Mutating a nanobody against an LprI-like protein

The starting design is a 118-residue nanobody whose three CDR loops rest against the helices of a lysozyme inhibitor LprI-like N-terminal domain-containing protein from Candidatus Accumulibacter. All structures and binding effects here are model predictions, and experiments might show something different.

Target sequence: MIGINGNALAPMVALIAICWLGIQENAWAANQDCTQAVSSAEMLTCANQRYEAADAELNRIYQQLASQLPQQRRGQLKAAQKAWIVFRDQNAAFVAGAAEGGTQYPILQVSELAEMTEQRTQQLQAHIQ

Starting nanobody: QVQLVQSGGGLVQAGGSLRLSCAASVRLSDIQDIGWYRQAPGKQRELVADILSSGSTDYADSGKGRFTISRDNAKNTVYLQMNRLKPEDTAVYYCHALIFGPSGGEAWGQGTQVTVSS

Co-folded model of the target and the binder:
Amino acid sequence: MIGINGNALAPMVALIAICWLGIQENAWAANQDCTQAVSSAEMLTCANQRYEAADAELNRIYQQLASQLPQQRRGQLKAAQKAWIVFRDQNAAFVAGAAEGGTQYPILQVSELAEMTEQRTQQLQAHIQ
Amino acid sequence: QVQLVQSGGGLVQAGGSLRLSCAASVRLSDIQDIGWYRQAPGKQRELVADILSSGSTDYADSGKGRFTISRDNAKNTVYLQMNRLKPEDTAVYYCHALIFGPSGGEAWGQGTQVTVSS
Repeated sequence: MIGINGNALAPMVALIAICWLGIQENAWAANQDCTQAVSSAEMLTCANQRYEAADAELNRIYQQLASQLPQQRRGQLKAAQKAWIVFRDQNAAFVAGAAEGGTQYPILQVSELAEMTEQRTQQLQAHIQ
Repeated sequence: QVQLVQSGGGLVQAGGSLRLSCAASVRLSDIQDIGWYRQAPGKQRELVADILSSGSTDYADSGKGRFTISRDNAKNTVYLQMNRLKPEDTAVYYCHALIFGPSGGEAWGQGTQVTVSS
């Protein structure tokens, strides 16, 4: 089982240690540390962190692409994005339905949201000049 | 769910000006695209103007040069300044937002009537 949040980050400024660091142990919440989550709460936290990062990157790429497009193409992109959001949410609920009623439901749902969001970013990046 | 509350609008003579406001229940930085559409009787709803969270704006040809979209992040409010209004601008104006993240999707304001008399 994966996921984690315990994302004890740490603020890069706090000193508790420390130092320097933009210390990526705090970014353990980043992908590398999720393999050590053992509880459902840790796994959900990790999934949420993955989704938050994916969502922020999609937004960045969408903004970059939309700002470069002429009006008609920007309208087409917006229409596609609206449809994709509906699909994303319904698909994630379908995937999570395999664990209905259990602590895995939100973990599966958020993990699917993250994966779909990462894939959408790749689709949009292909159109950036 | 994001709520969009509109204000402004009303009756104005041709050549006049109006400013529409749209207050969002969340920070504008969390809204990826916000702007206005309008719908005249018997016509399809059409884009008037929008602004991306990056600040990039887009204007439909019908209002380009006369309309200006702007935002005030501190008030979570987007404005549409409409100048040199024409009878053809008569429509119900709707604020619209597109949000990506959790509970995302479209949000629409309640609509406000703009009537431009000749």

Numbering runs sequentially along each chain, without an antibody scheme. The binder's Asp33, Asp50 and Glu106 form salt bridges with the target's Arg74, Lys78 and Lys82. CDR2 hydrogen-bonds to target Gln63 and Gln71, while Phe100 in CDR3 lies against target Leu58, Asn59, Tyr62, Gln81 and Ile85. Each candidate mutates the incumbent, the best design so far, and is compared with it.

1. What do S56Y and Y59H do in CDR2? Predicted binding is essentially unchanged, so the starting design stays. Tyr56 packs against target Ser67 and Arg74 but gives up the serine's hydrogen bonds to Arg74, perhaps an even trade. His59 keeps the bond to target Gln71, which uses the backbone.

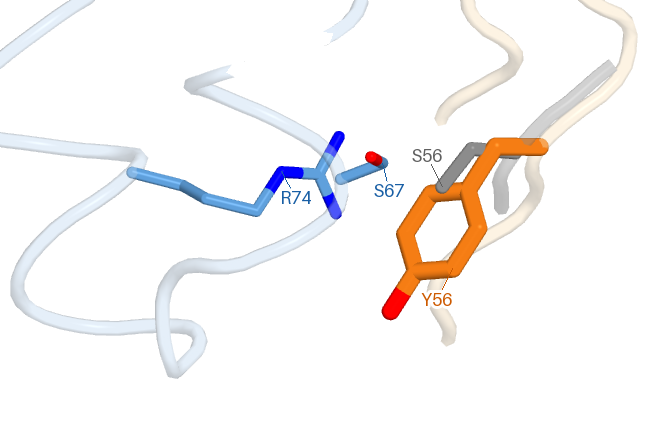
S56Y beside target Ser67 and Arg74, with the old side chain gray, the new one orange and target residues blue. Each close-up shows one of several predicted models, with close polar atoms joined by dashes; a bond that most other predictions lack is treated as absent in the text.

2. How does the combination D50G, L52R, S56T and L98F fare? It ranks far worse, with no reliable pose. Asp50 had paired with target Arg74 and Lys78. Removing its charge while placing an arginine near Arg74 plausibly creates repulsion, though no mutation is tested alone.

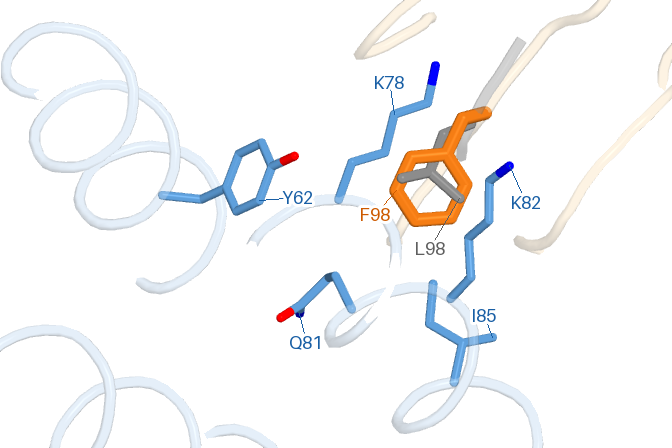
L98F with target Tyr62, Lys78, Gln81, Lys82 and Ile85.

3. What about D58T, L98E, F100Y and G105Y? The predicted effect is strongly negative, and the binder's placement becomes uncertain. Asp58 loses the carboxylate that faced target Gln71 and Arg74, while nonpolar Leu98 and Phe100 gain polar groups that may be costly to bury.

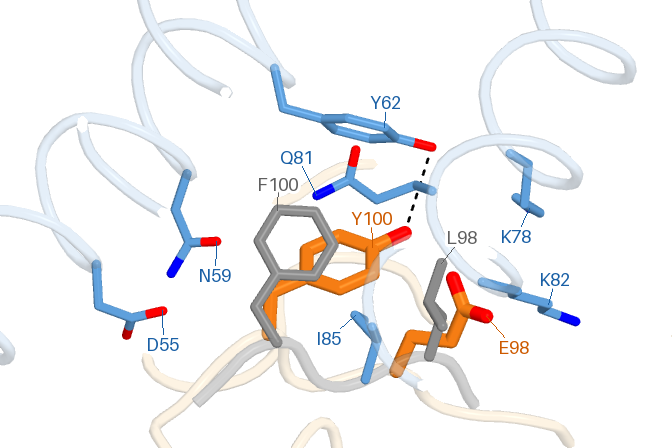
F100Y and L98E near target Tyr62, Lys78, Lys82 and Ile85.

4. Do Q32N, G101V and P102Y make a difference? The candidate ranks about level and is set aside. Asn32 hydrogen-bonds to target Asn59, and Val101 trades glycine's backbone bond to target Arg88 for packing on Asp55. Tyr102 loses proline's contact with target Tyr51 and only grazes the surface. Gains and losses may cancel.

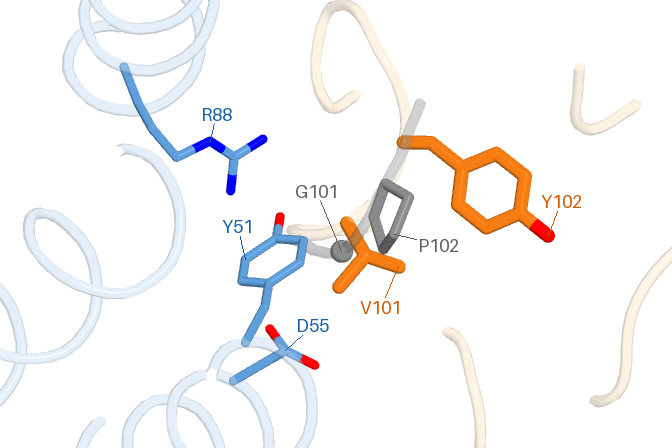
G101V and P102Y with target Tyr51, Asp55 and Arg88.

5. How do S56Y, I99R and G101V work together? Predicted binding is reduced. Tyr56 packs only on target Ser67, and both it and binder Leu52 lose their hold on target Arg74, a possible cause. Arg99 remains peripheral, Val101 keeps the backbone bond to target Arg88, and Ser103 gains one to target Asp89.

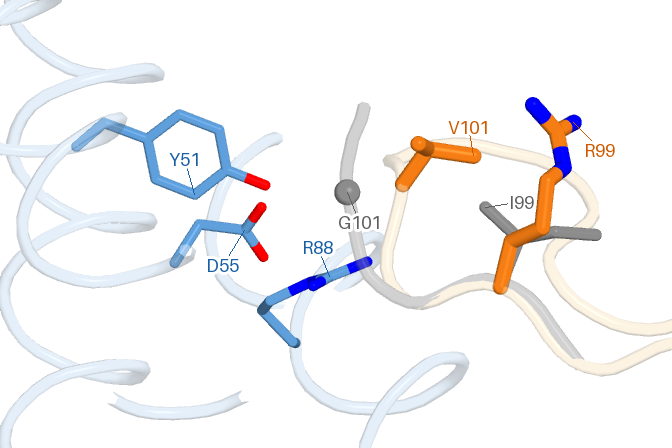
G101V and I99R with target Tyr51, Asp55 and Arg88.

6. What happens with G101V and S103G in CDR3? The pair scores below the incumbent. Gly103 makes a backbone hydrogen bond to target Asp89, where serine had no steady contact, but position 101 loses its bond to target Arg88. The exchange may be unfavorable in this version of the loop.

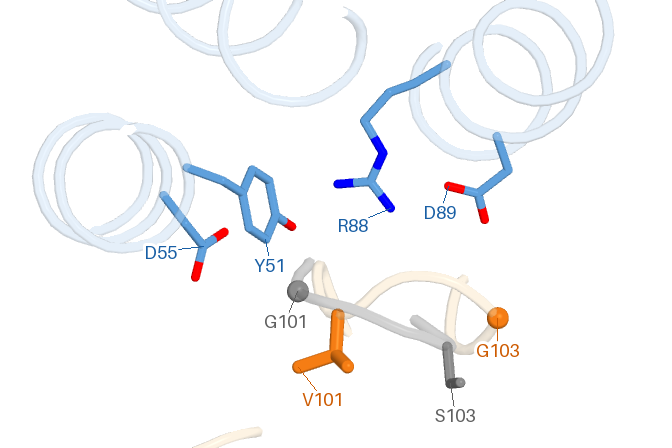
G101V and S103G with target Tyr51, Asp55, Arg88 and Asp89.

7. What follows from D50P, L98N and G105R? They are predicted to destabilize the complex severely, leaving no trustworthy pose. Proline cannot make Asp50's salt bridges and may distort the strand. Asparagine offers less nonpolar surface to target Lys82, and Arg105 adds positive charge near an already basic face.

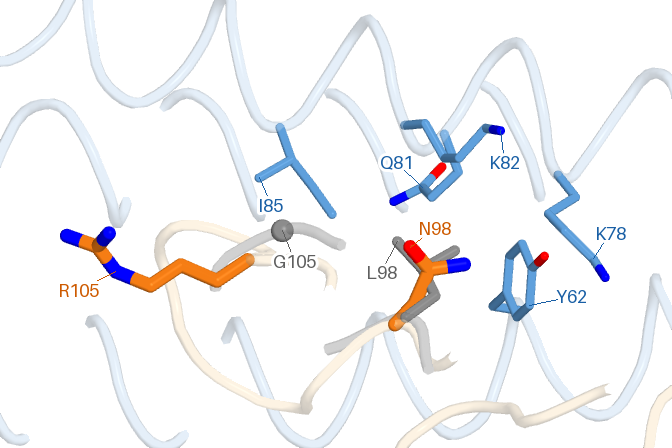
L98N and G105R, overlaid on the earlier pose, near target Lys78, Lys82 and Ile85.

8. Where do D33E, S54G, P102S and G105N lead? The candidate scores far below the incumbent and has no dependable placement. Glu33 keeps the charge that paired with target Lys78, but its extra length may fit poorly. Losing Ser54's hydroxyl at target Gln63 or Pro102's ring at target Tyr51 could also contribute.

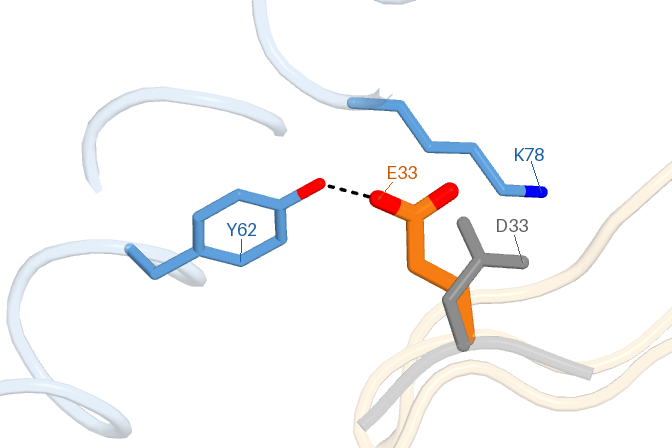
D33E with target Tyr62 and Lys78.

9. What is the effect of L98P with F100L? Predicted binding is sharply reduced, and the pose is unresolved. Leucine is hydrophobic but probably covers less of the patch around target Tyr62 and Ile85 than phenylalanine does. Proline may also bend the base of CDR3 away from target Lys82.

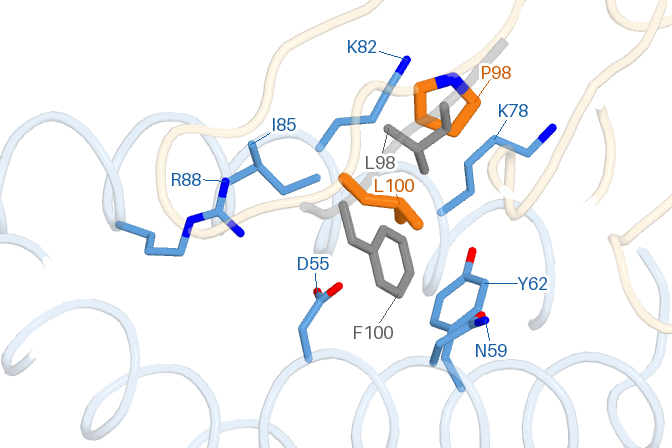
F100L and L98P, overlaid on the earlier pose, near target Tyr62, Lys82 and Ile85.

10. How about S53T, L98F and E106R? This set ranks far worse, without a convincing pose. Glu106 had formed a salt bridge with target Lys82, which arginine would be expected to repel. Extra bulk at 98, or at 53 beside target Gln63, may add strain.

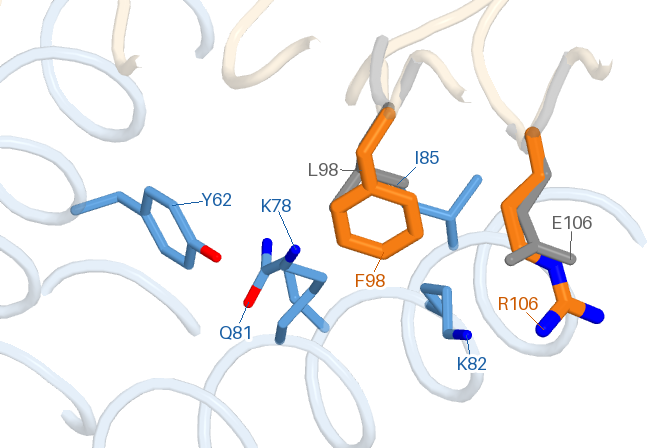
L98F and E106R, overlaid on the earlier pose, near target Lys78, Lys82 and Ile85.

11. What comes of S53N and F100D? The predicted effect is heavily negative, and no clear pose emerges. Aspartate puts a small charged group where an aromatic ring lay on target Leu58, Tyr62 and Ile85. That is the likelier cause, although Asn53 could disturb the bonds to target Gln63.

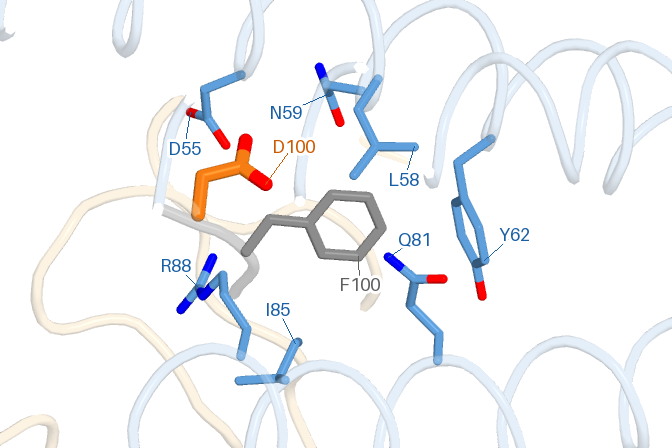
F100D among target Leu58, Tyr62, Gln81, Ile85 and Arg88.

12. How do D33K, D58L, I99L and E106D compare? They score far below the incumbent, with the pose in doubt. Lys33 reverses the charge facing target Lys78, Leu58 cannot replace aspartate's hydrogen bond to target Gln71, and Asp106 has less reach toward target Lys82. Any of these could matter.

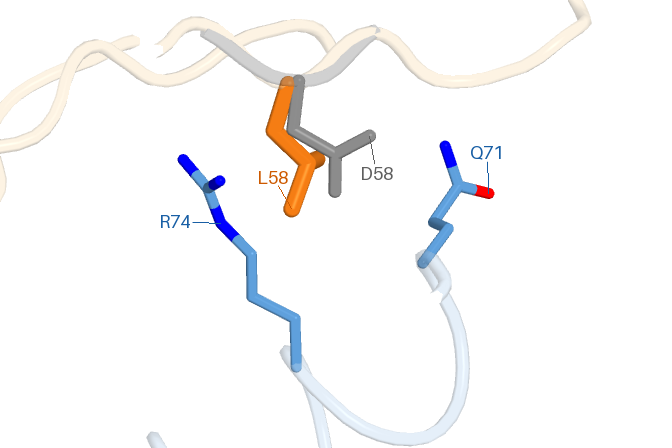
D58L, overlaid on the earlier pose, with target Gln71 and Arg74.

13. What results from S53T, D58N and L98Y? Predicted binding is greatly reduced, and the binder cannot be placed with confidence. Asn58 removes a negative charge beside target Arg74, while Tyr98 may crowd the space where leucine met target Lys82. Threonine's share is unknown.

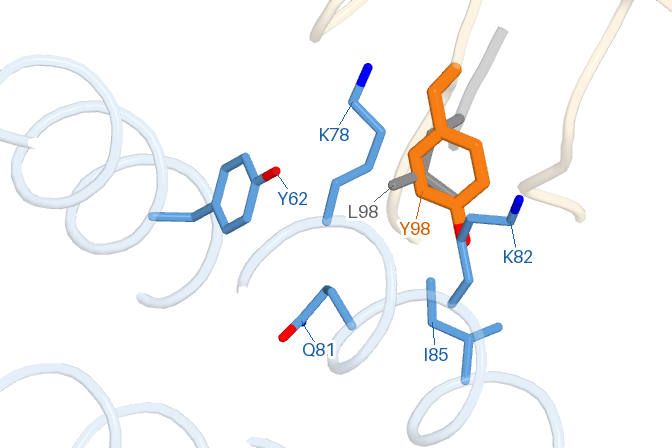
L98Y with target Tyr62, Lys78, Gln81, Lys82 and Ile85.

14. What does pairing S56Y with P102Y do? The candidate ranks better and becomes the incumbent. Tyr102 packs on target Tyr51, Asp89 and Leu113, with a backbone hydrogen bond to Tyr51 and another bond to Gln109. Tyr56 lies against target Ser67 and Arg74, although Asp50's bridge to Arg74 and some Leu52 packing disappear. The broader CDR3 contact may explain the gain, but both mutations have appeared in neutral candidates, so context seems important.

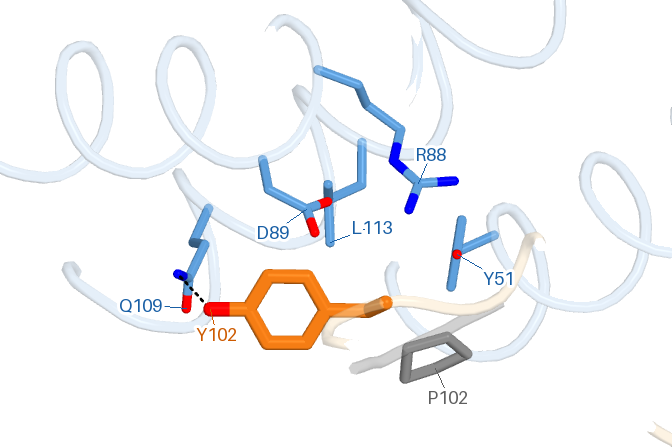
P102Y with target Tyr51, Arg88, Asp89, Gln109 and Leu113.

15. With that incumbent, what do Y56V, Y59H and I99R bring? Predicted binding is improved, and all three are carried forward. Val56 still packs on target Ser67 and Arg74, His59 keeps its backbone bond to target Gln71, and Arg99, like isoleucine, only brushes target Ile85. Binder Asp58 even loses its bond to Gln71, so the contacts do not explain the gain.

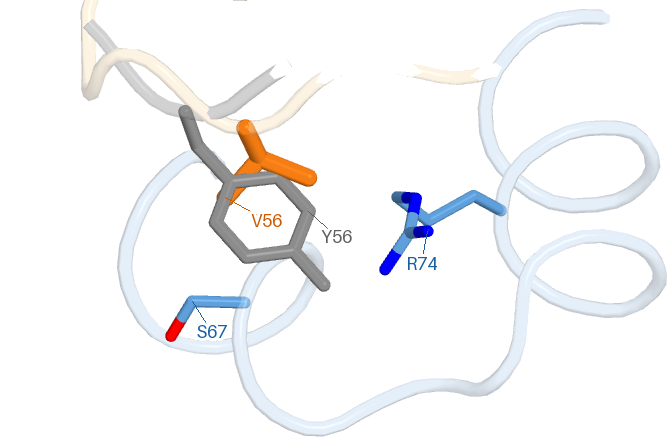
Y56V with target Ser67 and Arg74.

16. What changes with D33G and L98I? They are predicted to destabilize the complex and are dropped. Ile98 keeps contact with target Lys82 and adds Ile85, but Gly33 gives up both the packing and the salt bridge with target Lys78, probably the larger cost. Binder Leu52 also slips off target Gln63.

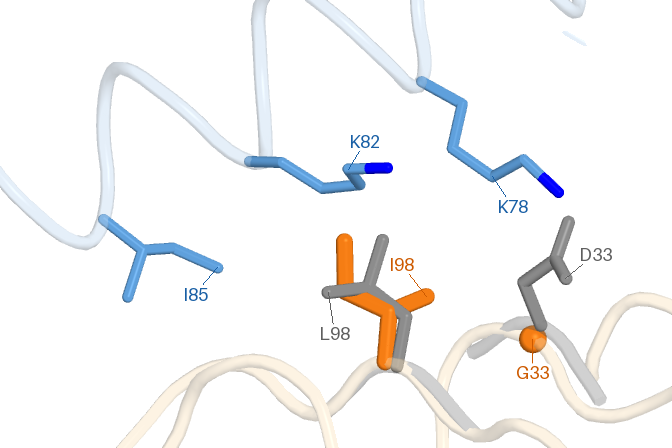
L98I and D33G with target Lys78, Lys82 and Ile85.

17. Do S53A, H59Y and Y102I shift the ranking? The predicted effect is about neutral, and the incumbent stays. Ala53 replaces a hydrogen bond to target Gln63 with packing, and Tyr59 keeps the backbone bond to target Gln71. Ile102 leaves target Tyr51 and makes a backbone bond to Arg88, suggesting that this loop has more than one workable arrangement.

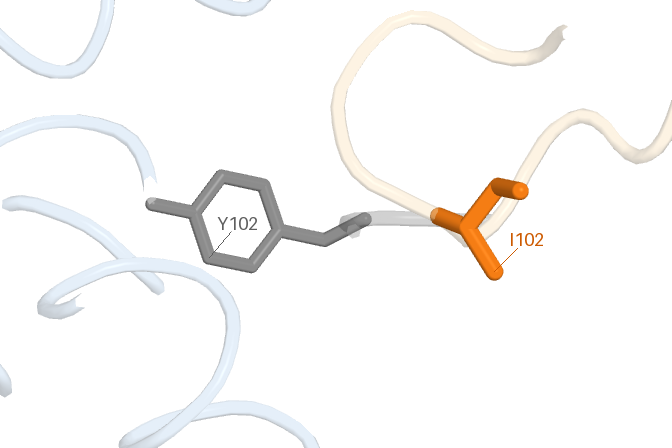
Y102I, with the old binder overlaid on the new pose and no target residue close enough to draw.

18. What do S54G, V56Y, G101V and S103G do together? They score above the incumbent and are kept. Tyr56 adds a hydrogen bond to target Arg74, while Gly54 retains only the backbone bond to target Gln63. Binder Asp58 regains its bond to target Gln71 and Leu98 reaches target Ile85, though Gln32 loses its backbone bond to Gln63. Val101 and Gly103, unfavorable together earlier, make only glancing contact, so the gain may arise elsewhere.

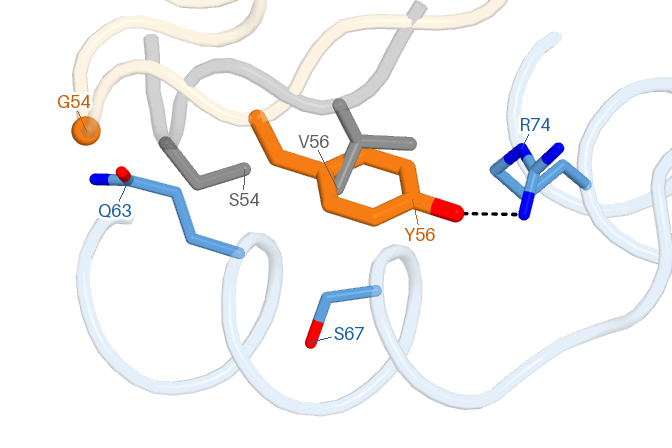
V56Y and S54G with target Gln63, Ser67 and Arg74.

This last candidate is the best overall, ranking far better than the start with a confidently predicted interface. It carries S54G, S56Y, Y59H, I99R, G101V, P102Y and S103G.

Final nanobody: QVQLVQSGGGLVQAGGSLRLSCAASVRLSDIQDIGWYRQAPGKQRELVADILSGGYTDHADSGKGRFTISRDNAKNTVYLQMNRLKPEDTAVYYCHALRFVYGGGEAWGQGTQVTVSS

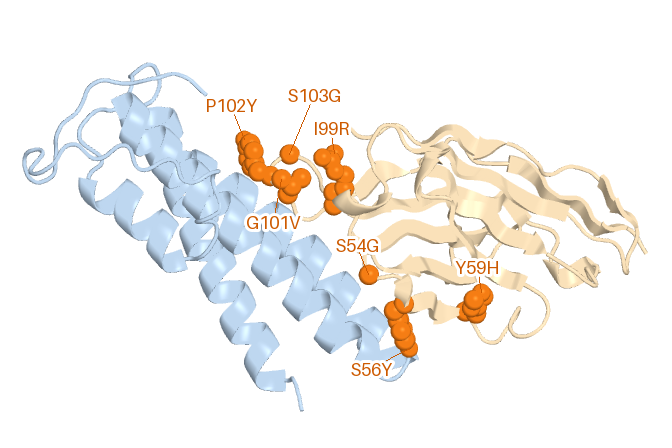
The final complex, with the target pale blue, the binder pale orange and side chains that differ from the start as orange spheres.

For this target, the predictions favor acidic side chains facing its basic stretch: binder Asp33 and Asp50 at Lys78, Asp58 at Arg74, and Glu106 at Lys82. They also favor Phe100 on the patch formed by target Leu58, Tyr62 and Ile85, with a moderately sized aliphatic Leu98 nearby. Every candidate altering these positions ranks worse, although always with several mutations at once.

The edges allow more freedom. Binder position 56 accepts tyrosine or valine against target Ser67 and Arg74, positions 54 and 59 can bond through the backbone, and Tyr102 can extend the interface toward target Tyr51 and Leu113 without appearing essential. The predictions argue against removing or reversing the acidic charges, shrinking Phe100 or making it polar, and putting aromatic, polar or proline residues at 98.